User: The target is the arsenate reductase ArsC from Pseudomonadota.

Target sequence: MKNILFLCTGNSARSIMAEGYMNHAGRGRWRAWSAGSTPTGKVNPFAIETLVVHGIEPPEDARSKTWDEFAAPDAPVMNAVVTVCDNAASEVCPIWPTRDGEVLKKLHWSFPDPAAATGSNEEIRAAFAAVFDDIRTQIDAYLKQS

Starting minibinder sequence: PPDVERRMRDVRRELARLLAAGRNSGASKRRRLRILRKGGRFFFRFFAETQREIEASSDPAERAEQRDYQKLLTDSIIQVKALKIEVLNQ

Backbone model:
Amino acid sequence: MKNILFLCTGNSARSIMAEGYMNHAGRGRWRAWSAGSTPTGKVNPFAIETLVVHGIEPPEDARSKTWDEFAAPDAPVMNAVVTVCDNAASEVCPIWPTRDGEVLKKLHWSFPDPAAATGSNEEIRAAFAAVFDDIRTQIDAYLKQS
Amino acid sequence: PPDVERRMRDVRRELARLLAAGRNSGASKRRRLRILRKGGRFFFRFFAETQREIEASSDPAERAEQRDYQKLLTDSIIQVKALKIEVLNQ
Repeated sequence: MKNILFLCTGNSARSIMAEGYMNHAGRGRWRAWSAGSTPTGKVNPFAIETLVVHGIEPPEDARSKTWDEFAAPDAPVMNAVVTVCDNAASEVCPIWPTRDGEVLKKLHWSFPDPAAATGSNEEIRAAFAAVFDDIRTQIDAYLKQS
Repeated sequence: PPDVERRMRDVRRELARLLAAGRNSGASKRRRLRILRKGGRFFFRFFAETQREIEASSDPAERAEQRDYQKLLTDSIIQVKALKIEVLNQ
């Protein structure tokens, strides 16, 4: 079982959907978490809705949390850390816990911010669905390689 | 299986019980979180079961009623998750 951490600034939309999908598609191989550099403290309800309508159980620990929790001595040791937005990729991140003989893989997968969408609820849902599909495509490709 | 109106009334009643239990400051934080977690999982299971019923149905009126039920389940999951976050942050 390998551990993967998805990071975005707010930890309210993209990183939540990535966590949910990786737990679903990587079940039995990967355990996923998510965090933010400046967490909003809220999870975007469209992110939860998007996961549910695609048949994916939302993450149990979806709560918009600081990445400092994953730098703590008792935090899970990560095999991969993935930034999913450009802002998080440019920020100075904590030193992540490591285990002797294991390499931490750092990745960057940029996705548009679906929370920037405006208009009707259906237009916002379409934006979230499109970003979710991009996330799904990237995670599926990663799971094939690893 | 019960008709959709009865199932929707049951979900509304259960949601009200879950939100009240999660707001009950007389109960421990751990107990409140456990109740909300179980409730959210039950609503998701009902959503998934209903999706299979929709996929098996050839009746447009039945499918539409089942989608109304799924909307209520999805909205209920969102509310339970929001309250869970509030409790975690206390």

Every structure and outcome here is a computed prediction, not a laboratory measurement. In the first round, what does the binder replacement Lys81Gly do?

Expert: Lys81Gly is predicted to bind worse, so the starting design remains the running best. Lys81, in the binder's third helix, hydrogen bonds to the backbone of target Pro59, whereas glycine makes no lasting contact. Elsewhere, two salt bridges disappear and one forms. Losing the side chain probably loosens this area, and glycine also tends to weaken helices.

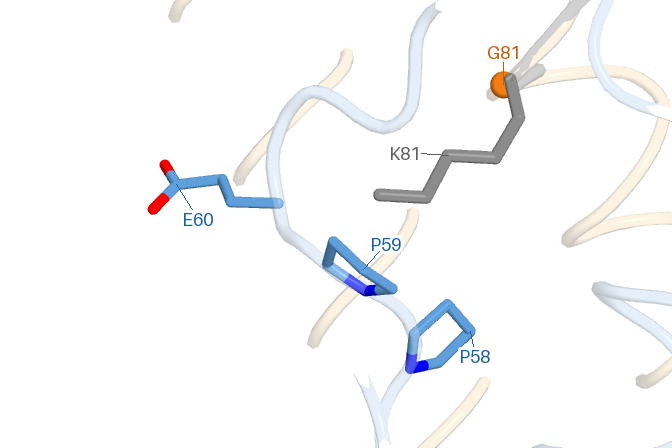
Lys81Gly is shown with the old residue in gray, the new one in orange, and target Pro58, Pro59 and Glu60 in blue. The close-ups each come from a single predicted structure, whose polar contacts are dashed; the text goes by what most predictions agree on, which may be fewer bonds.

User: What about Ile77Leu, in the same helix?

Expert: Ile77Leu is predicted to be severely damaging and is dropped. Ile77 rests against target Val52, but with leucine the binder cannot be placed reliably on the target. The two side chains differ only in branching, which suggests that shape matters here, although there are no dependable new contacts to confirm it.

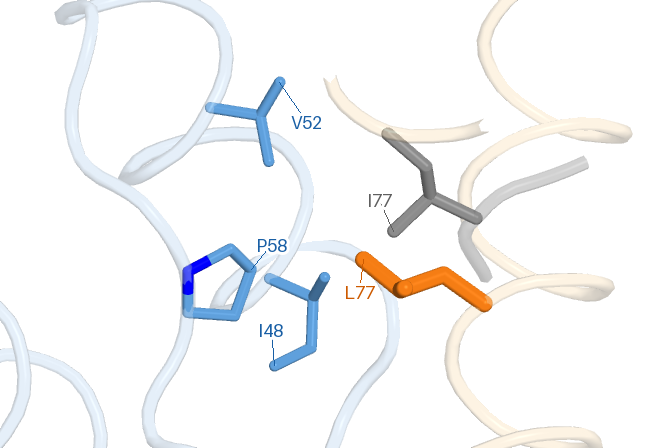
Ile77Leu is shown with target Ile48, Val52 and Pro58.

User: How does Lys81Tyr fare?

Expert: Lys81Tyr is predicted to bind far better and becomes the running best. In place of lysine's hydrogen bond to target Pro59, tyrosine bonds to the backbone of target Pro58 and lies against both that proline and Ile48. Its ring plausibly covers nonpolar surface while its hydroxyl keeps a polar link.

The gain comes despite lost salt bridges from binder Arg41 to target Glu57 and from binder Lys84 to target Glu60. Binder Ile78 also leaves target Pro45, while binder Arg37 pairs with target Asp61.

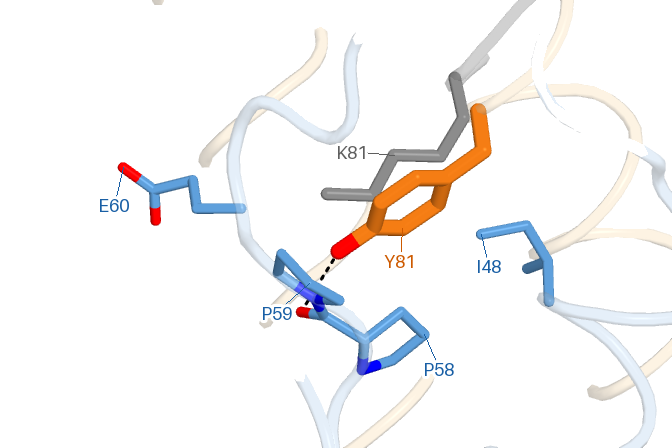
Lys81Tyr appears beside target Ile48, Pro58, Pro59 and Glu60.

User: What happens with Ile78Val?

Expert: Ile78Val is predicted to be advantageous and is carried forward. At this third-helix position, both side chains touch target Glu49, so the contacts do not explain why one carbon fewer helps.

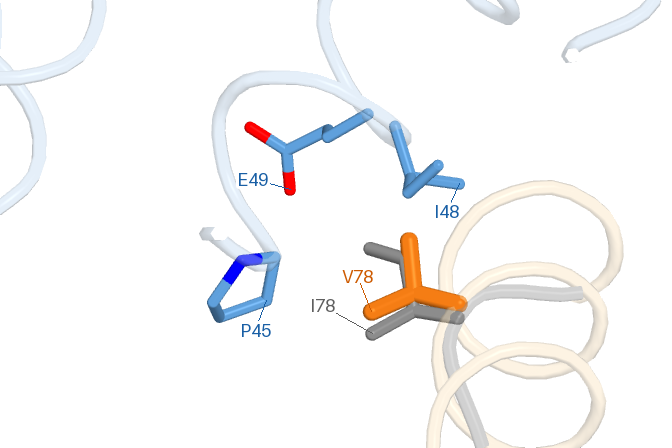
Ile78Val is drawn with target Pro45, Ile48 and Glu49.

User: And Ile85Trp, farther along that helix?

Expert: Ile85Trp is predicted to be tolerated, without a gain, so isoleucine stays. Ile85 touches target Val43. Tryptophan instead meets target Gly41, Lys42 and Arg63 and hydrogen bonds to the Gly41 backbone. Binder Asn89 loses its own bond to that backbone, so the changes may cancel out.

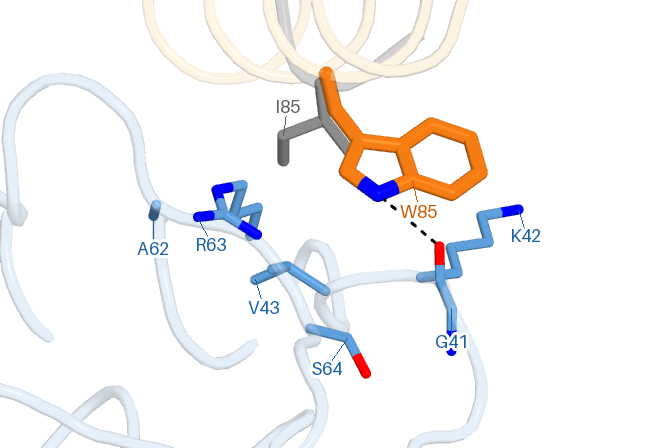
Ile85Trp is shown with target Gly41 to Val43 and Ala62 to Ser64.

User: What does Arg41Tyr do in the binder's second helix?

Expert: Arg41Tyr is predicted to destabilize the complex and is not kept. Arginine forms a salt bridge with target Glu60, while tyrosine only grazes target Glu57. Binder Arg37 picks up a bridge to Glu60, but binder Thr74 shifts off target Val52 and binder Asn89 loses its hydrogen bond. A bulky ring seems a poor substitute for a flexible polar partner to this acidic loop.

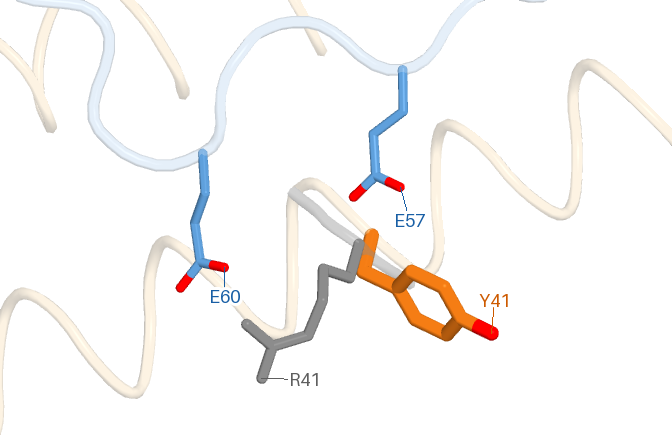
Arg41Tyr appears with target Glu57 and Glu60.

User: How about Arg37Asn, one turn earlier?

Expert: With Arg37Asn, the design is predicted to bind better, making it the running best. Arginine lies against target Glu60 and forms a salt bridge with target Asp61, and asparagine keeps only the Glu60 contact. The lost bridge does not account for an improvement, though a compact polar side chain may be easier to accommodate here.

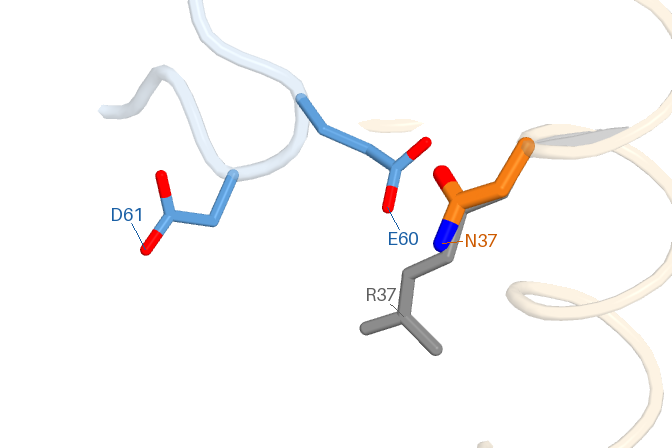
Arg37Asn is drawn beside target Glu60 and Asp61.

User: What follows from Asn37Met?

Expert: Asn37Met is predicted to be damaging, so Asn37 remains. Both residues touch target Glu60, leaving the cause unclear. Methionine, like arginine, is long and flexible, which is consistent with this position preferring something shorter.

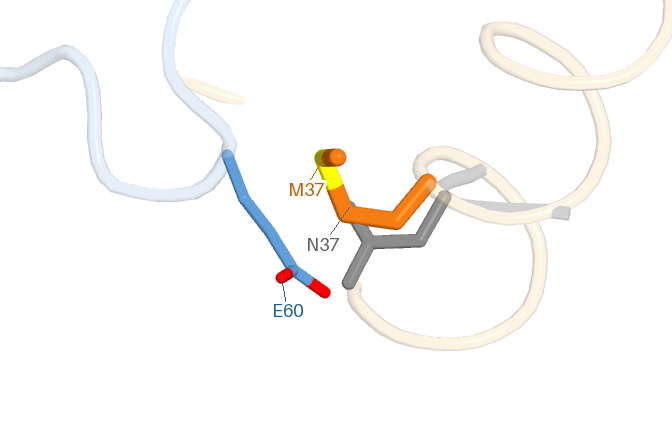
Asn37Met is shown next to target Glu60.

User: Back in the third helix, what is the effect of Lys84Val?

Expert: Lys84Val is predicted to bind far worse and is discarded. Lysine hydrogen bonds to the backbone of target Glu60, which valine scarcely reaches. Binder Tyr81 also loses its bond to target Pro58. Valine's short side chain has no hydrogen bond donor, so the likely cost is an anchor that also supports neighboring contacts.

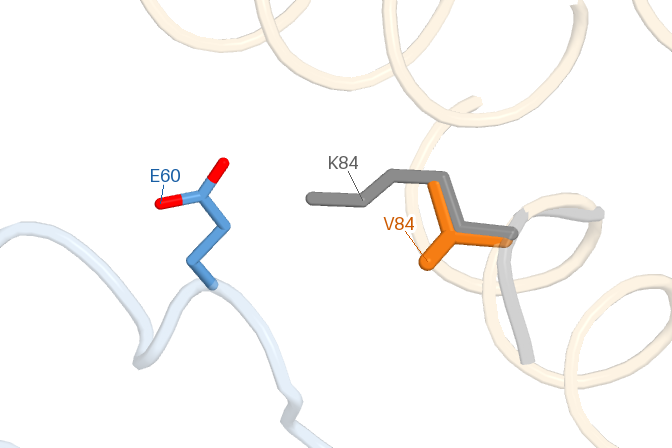
Lys84Val appears alongside target Glu60.

User: What does the round with Ile85Glu show?

Expert: Ile85Glu is predicted to stabilize the complex and joins the running best. Where isoleucine touches only target Val43, glutamate fits against target Lys42, Val43 and Arg63 and hydrogen bonds to the backbones of Val43 and Ser64. A carboxylate can accept bonds from backbone amides, and the two basic neighbors probably favor its charge.

Binder Asn89 loses its bond to target Gly41, but binder Thr74, Val78 and Tyr81 gain contacts with target Glu49, Ile48 and Glu60, respectively.

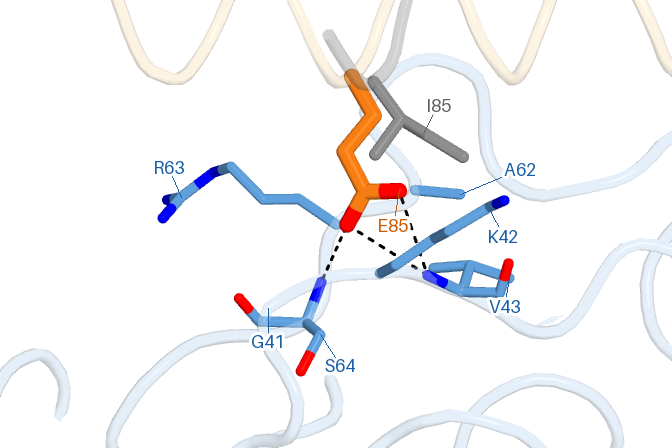
Ile85Glu is drawn with target residues including Lys42, Val43, Arg63 and Ser64.

User: How does Arg41Gln compare?

Expert: Arg41Gln is predicted to bind about equally well, and Arg41 is retained. The salt bridge to target Glu60 becomes a hydrogen bond to the same residue. Taken with the tyrosine result, this suggests that a polar link to Glu60 matters more than a positive charge.

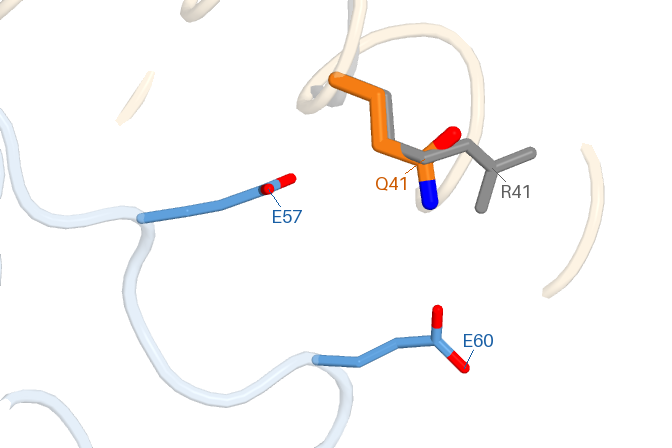
Arg41Gln is shown beside target Glu57 and Glu60.

User: And Tyr81Met?

Expert: Tyr81Met is predicted to be tolerated, leaving tyrosine in the running best. Methionine preserves the packing against target Ile48 and Pro58, while giving up the Pro58 backbone bond and the contacts with target Glu60 and Ala62. Covering that nonpolar pair, which neither lysine nor glycine does, therefore looks like this position's main job.

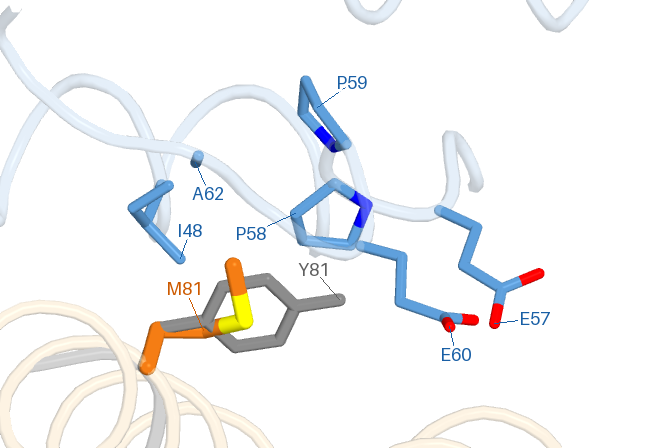
Tyr81Met appears with target Ile48, Glu57 to Glu60, and Ala62.

User: What comes of Asp75Lys, in the third helix?

Expert: Asp75Lys is predicted to leave binding essentially unchanged and is not adopted. Aspartate sits near the like charge of target Glu49. Lysine removes that pairing but finds no stable partner, while binder Asn37 gains a hydrogen bond to target Glu60. The apparent repulsion may cost little, perhaps because water screens it.

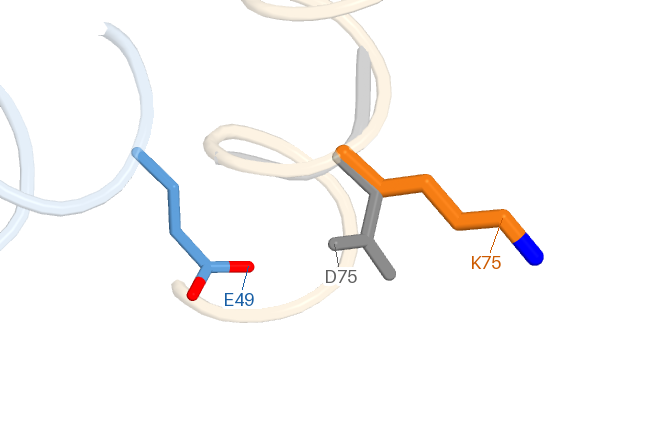
Asp75Lys is drawn with target Glu49.

User: What about Phe47Trp, in the second helix?

Expert: Phe47Trp is predicted to neither stabilize nor destabilize the complex, so phenylalanine stays. Both rings cover target Val52 and Val53, and tryptophan also reaches target Gly55. The smaller ring apparently supplies the useful nonpolar contact already.

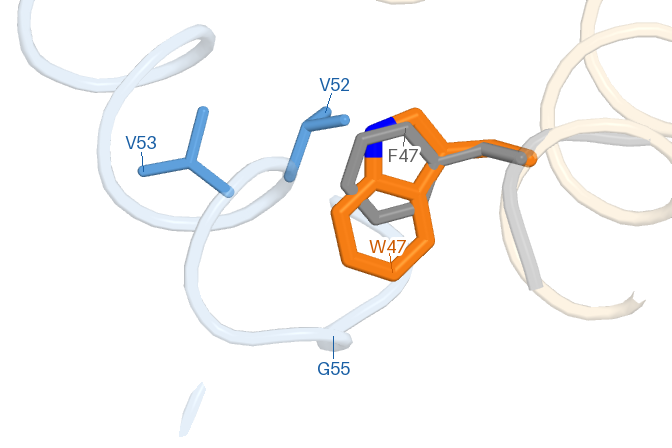
Phe47Trp is shown with target Val52, Val53 and Gly55.

User: How does Asn37Thr turn out?

Expert: Predicted binding is about the same with Asn37Thr, and the running best keeps asparagine. Threonine maintains the contact with target Glu60, although binder Tyr81 loses its own contact there. The result fits a preference for small polar residues at binder position 37.

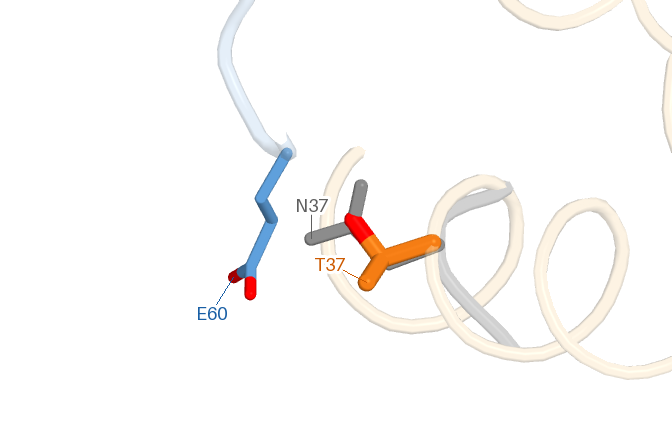
Asn37Thr appears next to target Glu60.

User: What does Asn89Asp do near the binder's C terminus?

Expert: Asn89Asp is predicted to be neutral and is not carried forward. Asparagine leans on target Arg63, whereas aspartate only brushes target Gly41 and Arg63. No salt bridge forms, which may be why the added negative charge brings no benefit.

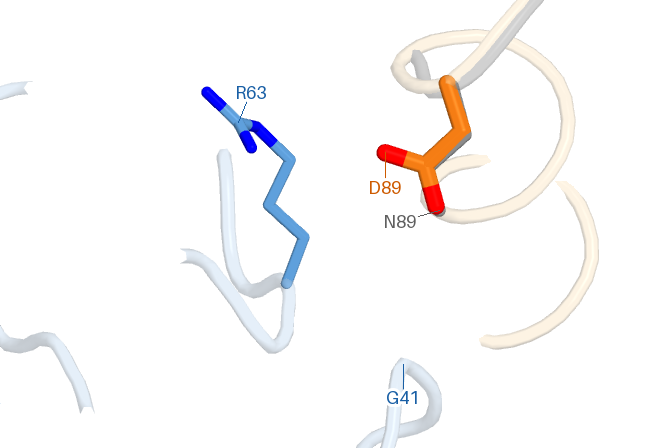
Asn89Asp is drawn beside target Gly41 and Arg63.

User: What is the outcome for Glu85Leu?

Expert: Glu85Leu is predicted to bind worse, so glutamate stays. Leucine still touches target Lys42, Val43 and Arg63 but cannot make the backbone bonds to Val43 and Ser64. Binder Leu88 and Asn89 each lose a contact too, though binder Tyr81 gains contact with target Pro59. Filling this site seems to be worth less than satisfying its polar groups.

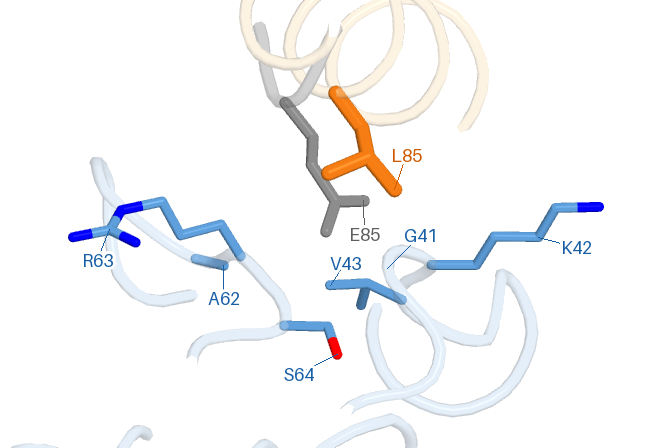
Glu85Leu is shown with target Gly41 to Val43 and Ala62 to Ser64.

User: And Glu85Arg?

Expert: Glu85Arg is predicted to destabilize the complex greatly and is rejected. Arginine keeps only the contact with target Lys42 and loses both backbone bonds. Binder Val78, Tyr81 and Leu88 each lose a packing contact, although Tyr81 gains a bond to target Pro59. Placing a positive charge near target Lys42 and Arg63 plausibly explains why the penalty exceeds leucine's.

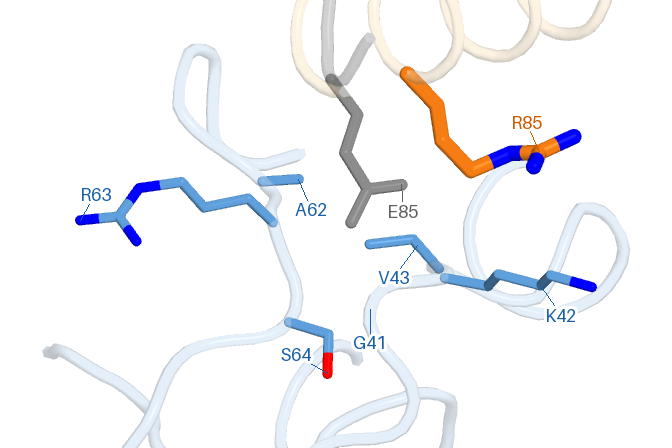
Glu85Arg appears with target residues including Lys42, Val43, Arg63 and Ser64.

User: Which design is best overall, and what does this target want from a binder?

Expert: The best design combines Arg37Asn, Ile78Val, Lys81Tyr and Ile85Glu. It is predicted to bind far better than the start, with a confidently modelled interface.

Final sequence: PPDVERRMRDVRRELARLLAAGRNSGASKRRRLRILNKGGRFFFRFFAETQREIEASSDPAERAEQRDYQKLLTDSIVQVYALKEEVLNQ

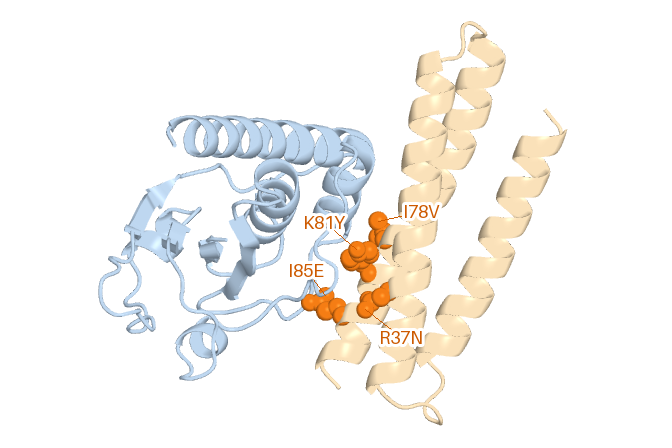
The whole final complex shows the target in pale blue and the binder in pale orange, with side chains that differ from the start as orange spheres.

The predictions favor two binder helices that cover a nonpolar patch and hydrogen bond to the adjoining loops. Binder Phe44, Phe47, Thr74 and Ile77 gather around target Val52, with tryptophan also acceptable at 47. Nearby, valine is preferred to isoleucine at binder position 78, and position 81 calls for tyrosine or methionine to cover target Ile48 and Pro58.

At the loops, the predictions favor binder Glu85 for the backbones of target Val43 and Ser64, and binder Lys84 for the backbone of target Glu60. That same target glutamate is well served by arginine or glutamine at binder position 41 and a small polar residue at 37. The charge changes tried at binder positions 75 and 89 make little difference.

In the binder, the predictions argue most strongly against leucine at 77, valine at 84 and arginine at 85. They also disfavor glycine at 81, tyrosine at 41, methionine at 37 and giving up the backbone hydrogen bonds of Glu85.